Designing a minibinder against a DUF1318 domain-containing protein

The target is a DUF1318 domain-containing protein from Verrucomicrobiota, and the binder is a 67-residue minibinder. These are in silico predictions throughout: the structures and the binding outcomes both come from a model, and nothing here was measured.

Target sequence: MTLSMTSMESNARSTLNSTMKKINHICLAFLSILTFSSFLHADYKERMKERLPKIIEAKGAGLIGEGVDGFLHLRGKKEKTVVQLVTVENEDRKEFFKAYSIKTGSTTQVIAQTFSESMKSRDKKGFWQKDSKGSWVQK

The site is mostly helical. Its helical residues fall in three stretches of the target's sequence: Lys45 to Ile56, Phe96 to Thr104, and Val110 to Arg122. Gly105, Ser106 and Lys125 add loop surface. The site therefore offers greasy and aromatic side chains (Phe96, Tyr100, Ile111, Phe115) alongside charged ones (Lys45, Lys49, Lys103, Glu117, Arg122).

Starting binder sequence: EETITIEFDIKKDDEIIRVEFTRDGGDYVKVKFRFEDDDNERYIYLAVKKDGPADFVEFLIDLLELY

Co-folded model of the target and the binder:
């Protein structure tokens, strides 16, 4: 069965009510995520979301960039506020990767690599990214 | 059990993650996913009995919120 969703809550619930036992775990878990996540907040996710504009600003200034390890890396001058920004963000990312490694059963390495690829894919043109050889490449 | 495939998009604003779940009767689900503007397709294997597939969807939704 193939399902395409643009508004996930109502369509997922309807599909679940009409589907066979074979996919009920995926659909039930999907519904649980949609309802459950409105009641759960991880402090690190809140901090990461609030920090995002500062991260985008620092990326645009060429001061930081995404590495293949899922963490931010300093580029150029080590200005105190930028160092602090990277440090606190990376601490929260580490907690984020650990949480989803436990939840999904995947390793933290796989979660962090997925995160890295997502962030690099979504980086704006001109942002700097650190490659697997440790070299800086401009997107 | 039969092979079951579920395909859907996770959308936020103009950003889309295309997701495909495939289970072939085993104890795991293969999840393939691709960001719309990215040519690379990625995959992961998740244990069915741990709600892994649903928790990975939550992870993907979080990725869209963090950017």
């Amino acid at each position: 069965m193939t399902l395409s969703m643009t508004s996930m809550e109502s369509n997922a619930r309807s599909t679940l009510n009409s589907t066979m036992k074979k996919i009920n775990h995926i659909c039930l878990a999907f519904l649980s995520i949609l309802t459950f996540s409105s009641f759960l907040h991880a402090d690190y996710k809140e901090r990461m979301k609030e920090r995002l504009p500062k991260i985008i600003e620092a990326k645009g200034a060429g001061l930081i960039g995404e590495g293949v390890d899922g963490f931010l890396h300093l580029r150029g001058k080590k200005e105190k506020t930028v160092v602090q920004l990277v440090t606190v963000e990376n601490e929260d990312r580490k907690e984020f990767f650990k949480a989803y490694s436990i939840k999904t059963g995947s390793t933290t390495q796989v979660i962090a690599q997925t995160f890295s690829e997502s962030m690099k894919s979504r980086d704006k043109k001109g942002f700097w990214q650190k490659d697997s050889k440790g070299s800086w490449v401009q997107k | 059990e039969e092979t079951i495939t579920i395909e859907f998009d996770i959308k936020k604003d103009d950003e889309i993650i295309r997701v495909e779940f495939t289970r072939d009767g085993g104890d795991y689900v293969k999840v393939k996913f691709r960001f719309e503007d990215d040519d690379n397709e990625r995959y992961i294997y998740l244990a069915v009995k741990k709600d892994g597939p649903a928790d990975f969807v939550e992870f993907l939704i979080d990725l869209l919120e963090l950017y």

In the starting model, the binder met this surface with its strands and with helix 1. Phe59 on that helix lay against the target's Phe96, Tyr100, Ile111, Thr114 and Phe115, while Glu15 on strand 2 formed a salt bridge with the target's Arg122. Each variant below was compared with the current lead, meaning the best design up to that point.

1. The mutation P53V was predicted to render the binder more potent at binding the target, and the variant became the current lead. Residue 53 is on helix 1 and had no steady contact with the target as either proline or valine. The pose shifted, however. The binder's Phe35 and Ile44 gained contact with the target's Glu117, and Leu66 with Phe115, while Ile44 lost Val110 and Phe59 lost Phe115. Proline is the more rigid residue, so the effect may have come through the binder's own shape, but the contacts do not settle it.

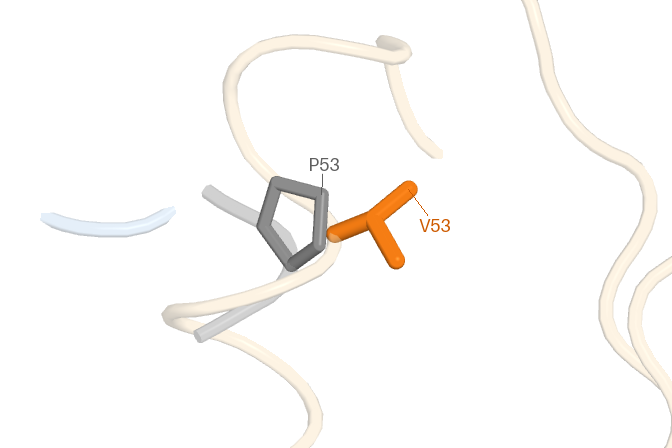
Close-up of P53V, with the old side chain in gray and the new one in orange; no target residue is close enough to be drawn. These views use one predicted model apiece and draw its polar contacts as dashes; only those that persist from model to model count as bonds in the text.

2. Following E15N, the target was predicted to be bound far better than by the previous lead, and this variant took its place. On strand 2, Glu15 had made a salt bridge with the target's Arg122; Asn15 made a hydrogen bond to it instead. The binder's Asp37 now formed a salt bridge with Arg122, Phe35 regained contact with it, and Asp38 hydrogen-bonded to Ser121. Arg42 lost its salt bridge with Glu117. Perhaps the uncharged asparagine left Arg122 freer to pair with Asp37.

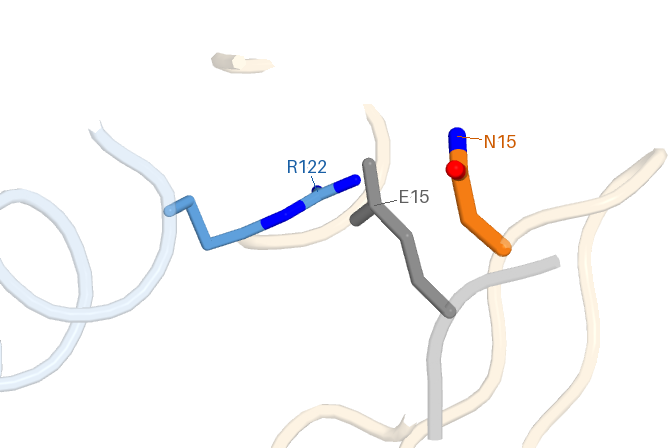
Close-up of E15N beside the target's Arg122.

3. Given D55E/F59R, the model expected binding that was greatly diminished, so the lead stayed as it was. Both residues are on helix 1. In the lead, Asp55 touched the target's Lys103, and Phe59 lay among Phe96, Tyr100, Ile111, Thr114 and Phe115. The variant could not be placed reliably, so its new contacts are unknown. A charged arginine is probably a poor substitute for phenylalanine in such surroundings, but the two mutations were not separated.

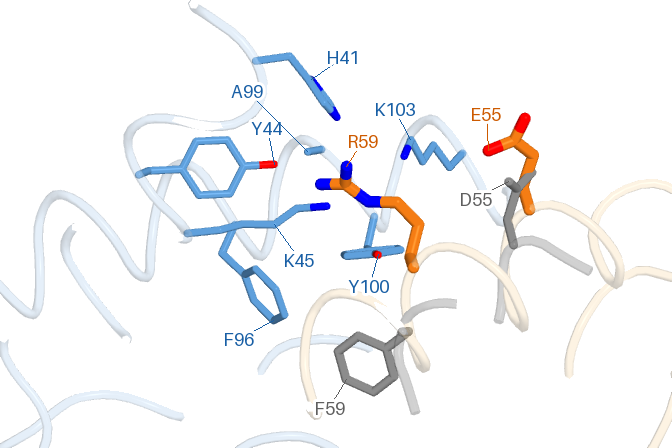
Close-up of D55E/F59R, laid onto the earlier design's pose, with the target's His41, Tyr44, Lys45, Phe96, Ala99, Tyr100 and Lys103.

4. After F59L, the binder was predicted to show a loss in affinity relative to the current lead, and it was not carried forward. Leu59 kept the target's Phe96 and Tyr100 but lost Ile111, Thr114 and Phe115. Nearby, the binder's Phe56 lost Thr104 and Leu66 lost Lys49. Leucine is greasy but smaller than phenylalanine and not aromatic, which probably left this part of the site less well filled.

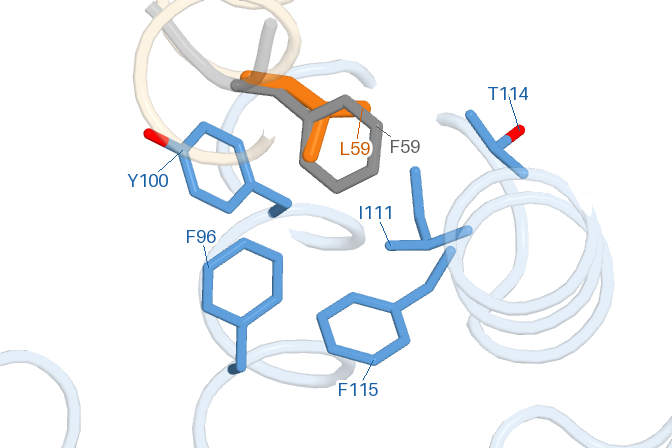
Close-up of F59L with the target's Phe96, Tyr100, Ile111, Thr114 and Phe115.

5. Once I44H was introduced, the modelled interaction between binder and target weakened, and the lead was kept. Ile44, on strand 4, had touched the target's Glu117 and Ser118. His44 held on to Glu117 and even gained a hydrogen bond to it, but lost Ser118. The binder's Arg42 also came near the target's Lys139, which carries the same charge. The added hydrogen bond evidently did not compensate, perhaps because histidine is more polar than isoleucine.

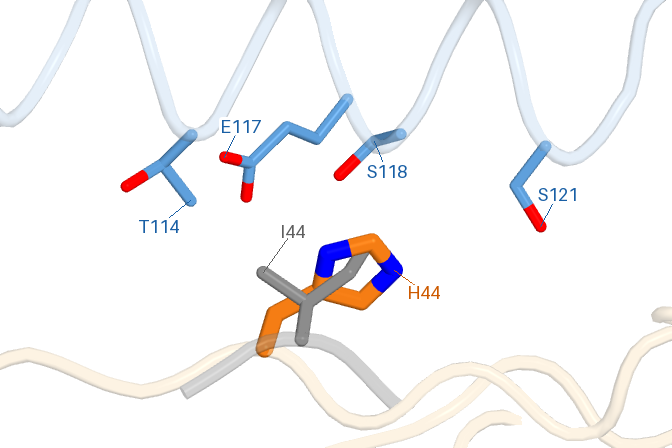
Close-up of I44H with the target's Thr114, Glu117, Ser118 and Ser121.

6. The paired mutations L46D/K49E, both on strand 4, were predicted to render the binder much less potent at binding the target, and the lead did not change. Leu46 had rested against the target's Thr114, whereas Asp46 was modelled against Val110. Lys49 had only grazed Thr104 and Gly105, and Glu49 kept to Gly105. Phe59 also lost Phe115. An acid beside greasy Val110 is a plausible liability, though the share of each mutation is unknown.

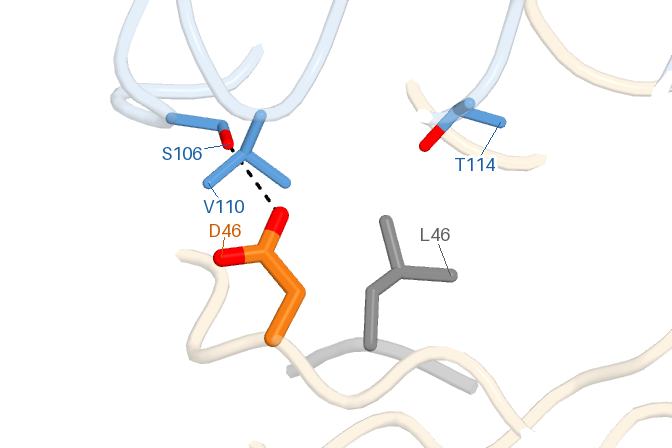
Close-up of L46D with the target's Ser106, Val110 and Thr114.

7. Following F59K, the target was predicted to be bound far worse than by the current lead, which was retained. As with the arginine variant, the model gave no dependable placement, so there are no new contacts to interpret. What was lost is clearer: the phenylalanine that had met the target's Phe96, Tyr100, Ile111, Thr114 and Phe115. A positive charge likely suits those mainly nonpolar neighbours badly.

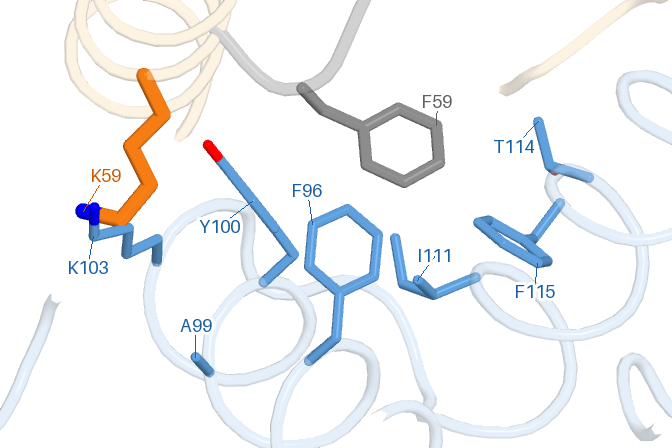
Close-up of F59K, laid onto the earlier design's pose, with the target's Phe96, Ala99, Tyr100, Lys103, Ile111, Thr114 and Phe115.

8. Given D38S/L66V, the model expected binding that was greatly diminished, and the lead stood. Both residues are in loops. Asp38 had touched and hydrogen-bonded to the target's Ser121; Ser38 hydrogen-bonded to Glu117 instead. Leu66 had met Met48, Lys49 and Phe96, of which Val66 kept only Met48. The binder's Asp37 also lost its salt bridge with Arg122, while Arg42 regained one with Glu117. Valine's smaller side chain may have cost contact, but this variant alone cannot divide the blame.

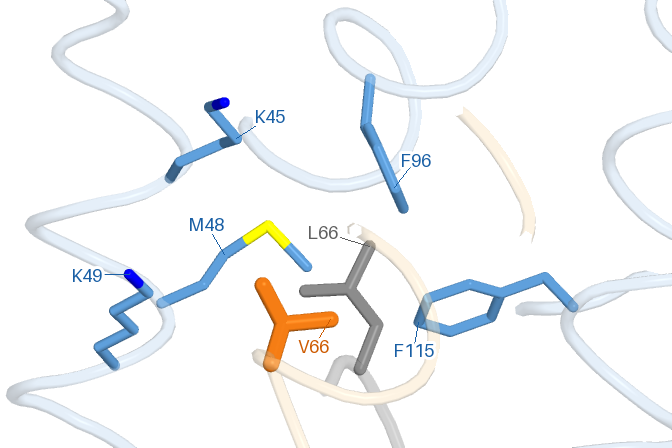
Close-up of L66V from the D38S/L66V variant, the old binder laid onto the new pose, with the target's Lys45, Met48, Lys49, Phe96 and Phe115.

9. After L66V alone, the binder was predicted to show a large loss in affinity relative to the current lead, so it too was set aside. Val66 kept the target's Met48 and gained Phe115, but lost Lys49 and Phe96. This mutation was therefore enough for a large predicted loss without D38S, whose own effect remains unknown. The shorter side chain is again the likeliest reason.

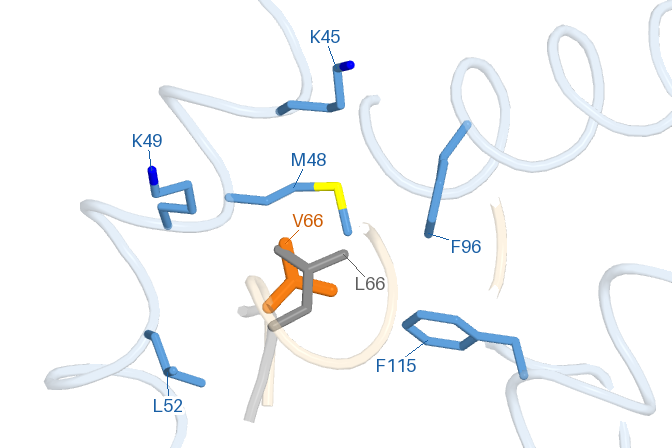
Close-up of L66V with the target's Lys45, Met48, Lys49, Leu52, Phe96 and Phe115.

10. Once F59V was introduced, the modelled interaction between binder and target weakened greatly, and the lead was unchanged. Of the five target residues that Phe59 had met, Val59 kept only Tyr100. New contacts from the binder's Asp55 to Thr104 and from Phe56 to Thr114 did not make up for this. Valine is smaller still than leucine, and the larger predicted loss is consistent with a need for bulk here.

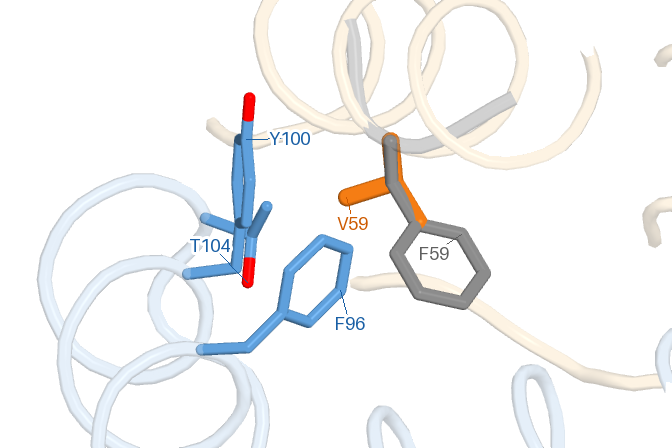
Close-up of F59V, the old binder laid onto the new pose, with the target's Phe96, Tyr100 and Thr104.

11. The mutation D37H was predicted to render the binder less potent at binding the target, and the lead was kept. In its loop, Asp37 had formed a salt bridge with the target's Arg122; His37 merely brushed Ser121. The binder's Asn15 also lost its hydrogen bond to Arg122, and Asp38 lost Ser121. The likely reason is the loss of a negative charge facing Arg122.

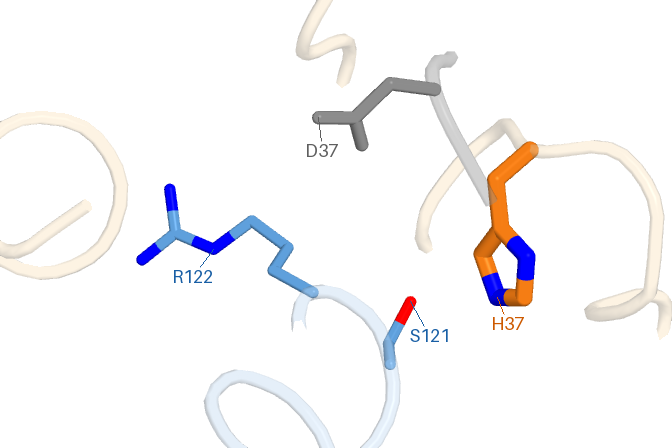
Close-up of D37H with the target's Ser121 and Arg122.

12. Following E65Y, the target was predicted to be bound worse than by the current lead, which remained in place. On helix 1, Glu65 had formed a salt bridge with the target's Lys49, while Tyr65 had only marginal contact with it. Farther off, Asn15, Phe35 and Asp37 all lost Arg122. Replacing an acid with a neutral residue beside a lysine probably contributed.

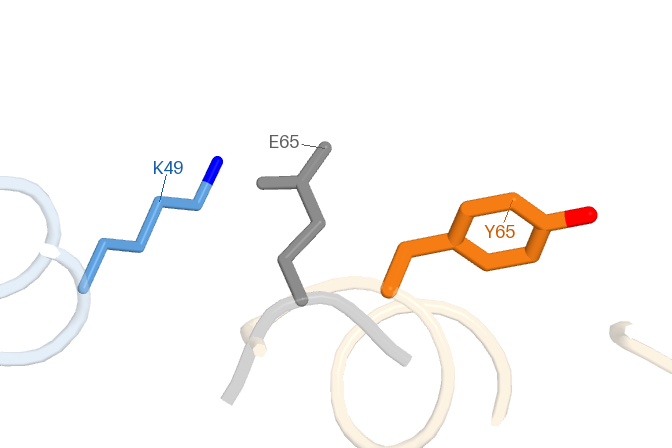
Close-up of E65Y beside the target's Lys49.

13. Given F56L, the model expected binding that was diminished, and the mutation was not adopted. Residue 56, on helix 1, touched the target's Thr104 both before and after, so its direct contact explains little. Elsewhere, Asn15, Phe35 and Asp37 lost Arg122, while Arg42 gained a salt bridge with Glu117. Leucine's smaller, non-aromatic side chain may have played a part.

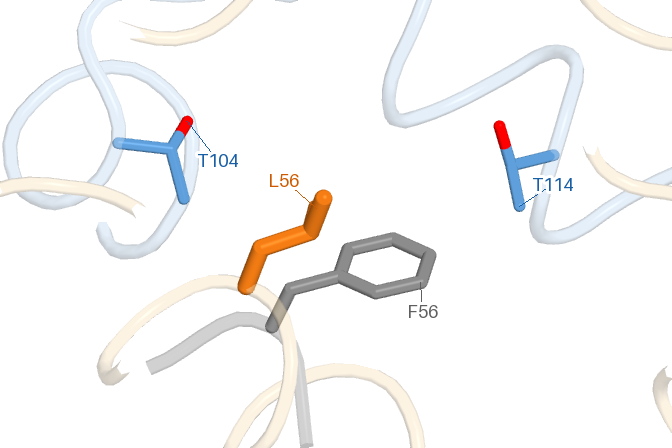
Close-up of F56L with the target's Thr104 and Thr114.

14. After I44M/Y67F, the binder was predicted to show a gain in affinity over the previous lead, and it became the new one. Met44 kept the target's Glu117 but not Ser118. In the loop after helix 1, Phe67 kept Met119 and Arg122 but gave up tyrosine's hydrogen bond to Asp123. Strand 4 drew in elsewhere: Leu46 met Val110, Val48 met Thr104, and the backbone of Ala47 hydrogen-bonded to Ser106. Phe59 lost Phe115, and Glu65 lost its salt bridge with Lys49. Both new side chains are largely nonpolar, which may suit their places, but neither can be credited alone.

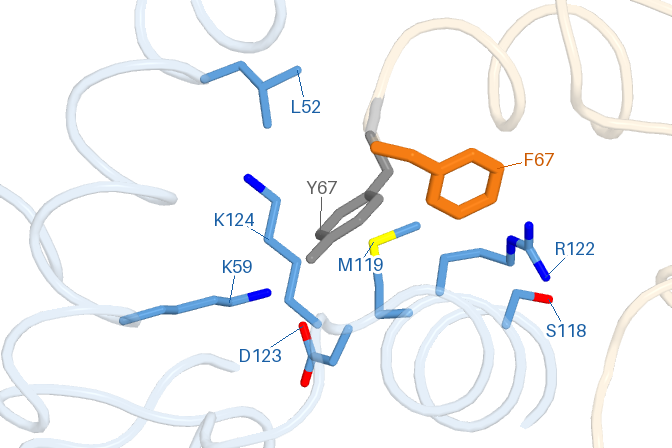
Close-up of Y67F with the target's Leu52, Lys59, Ser118, Met119, Arg122, Asp123 and Lys124.

15. Once G52N was introduced, the modelled interaction between binder and target weakened, and the lead was kept. Gly52, on helix 1, had made only slight contact with the target's Lys103 and Thr104. Asn52 touched Thr104 and hydrogen-bonded to its backbone, while the binder's Lys49 lost contact with that same residue. The local gains do not account for the poorer outcome; the bulkier side chain may have disturbed its neighbours.

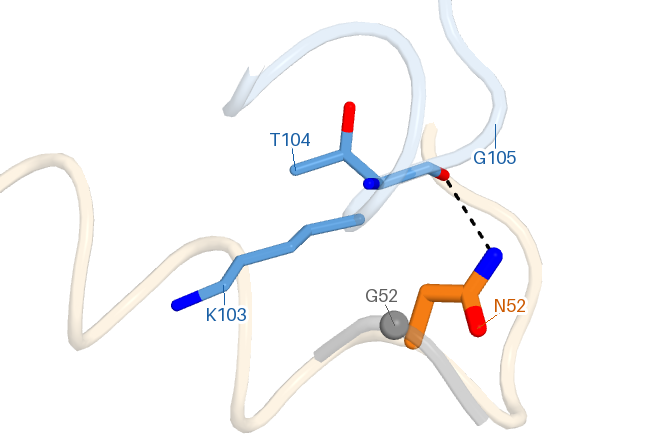
Close-up of G52N with the target's Lys103, Thr104 and Gly105.

16. The mutation N40S was predicted to render the binder much less potent at binding the target, so the lead stayed. Residue 40, in a loop, had no steady contact with the target in either form. Strand 4 lost ground instead: Ala47 lost its backbone hydrogen bond to Ser106, Val48 lost Thr104, and Lys49 lost a backbone-to-backbone hydrogen bond with Thr104. The effect appears indirect, and the contacts do not show its cause.

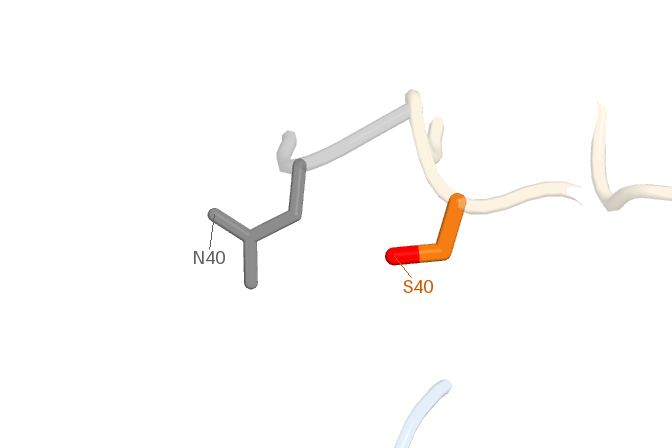
Close-up of N40S, the old binder laid onto the new pose; no target residue is close enough to be drawn.

17. Following L66M, the target was predicted to be bound far worse than by the current lead, which was retained. Leu66 had met the target's Met48, Lys49 and Phe115. Met66 kept the first two and added Lys45 and Phe96, but lost Phe115. Asn15, Phe35 and Asp37 also lost Arg122. The local contacts do not explain so large a fall, since methionine is greasy too; its different shape may have upset the fit.

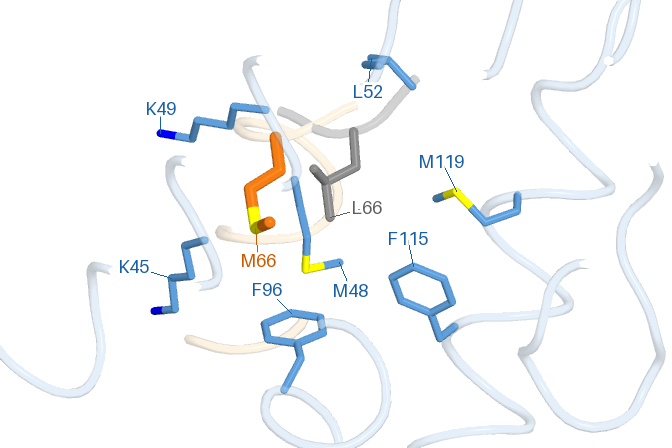
Close-up of L66M with the target's Lys45, Met48, Lys49, Leu52, Phe96, Phe115 and Met119.

The best design overall was therefore the I44M/Y67F variant, which also carries P53V and E15N. It was predicted to bind far better than the starting design, with a confidently modelled interface.

Final binder sequence: EETITIEFDIKKDDNIIRVEFTRDGGDYVKVKFRFEDDDNERYMYLAVKKDGVADFVEFLIDLLELF

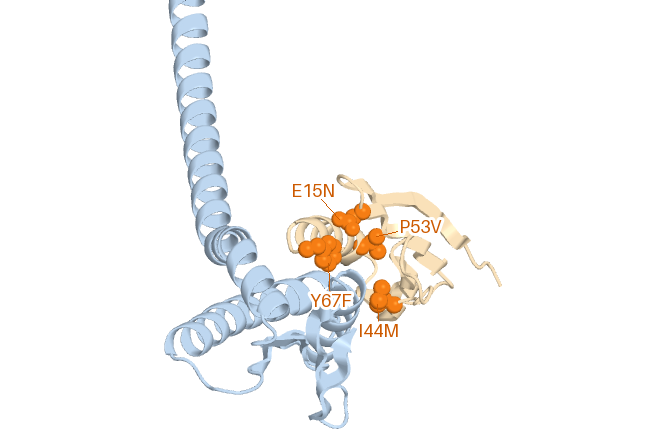
The whole final complex, with the target in pale blue, the binder in pale orange, and side chains that differ from the start as orange spheres.

What this target wants from a binder, as far as the predictions go, is first a large aromatic side chain at position 59, facing the target's Phe96, Tyr100, Ile111 and Thr114. Leucine there was predicted to be worse, and valine and lysine far worse; arginine fared equally badly, though alongside D55E. Position 66 favors leucine specifically, since both valine and methionine brought large predicted losses. Around the target's Arg122, the predictions favor asparagine at 15 and an acid at 37. Glutamate at 65, near the target's Lys49, was preferred to tyrosine, although the final design keeps contact there without the salt bridge.

On strand 4, a nonpolar residue at 44 looks better than histidine, and methionine there with phenylalanine at 67 was favored as a pair. Acids at 46 and 49 are best avoided together, though which does the harm is unresolved. Phenylalanine at 56 and glycine at 52 were also preferred to the alternatives tried. Finally, residues that never touch the target still matter: the predictions favored valine at 53 and asparagine at 40, so a change away from the interface deserves as much scrutiny as one within it.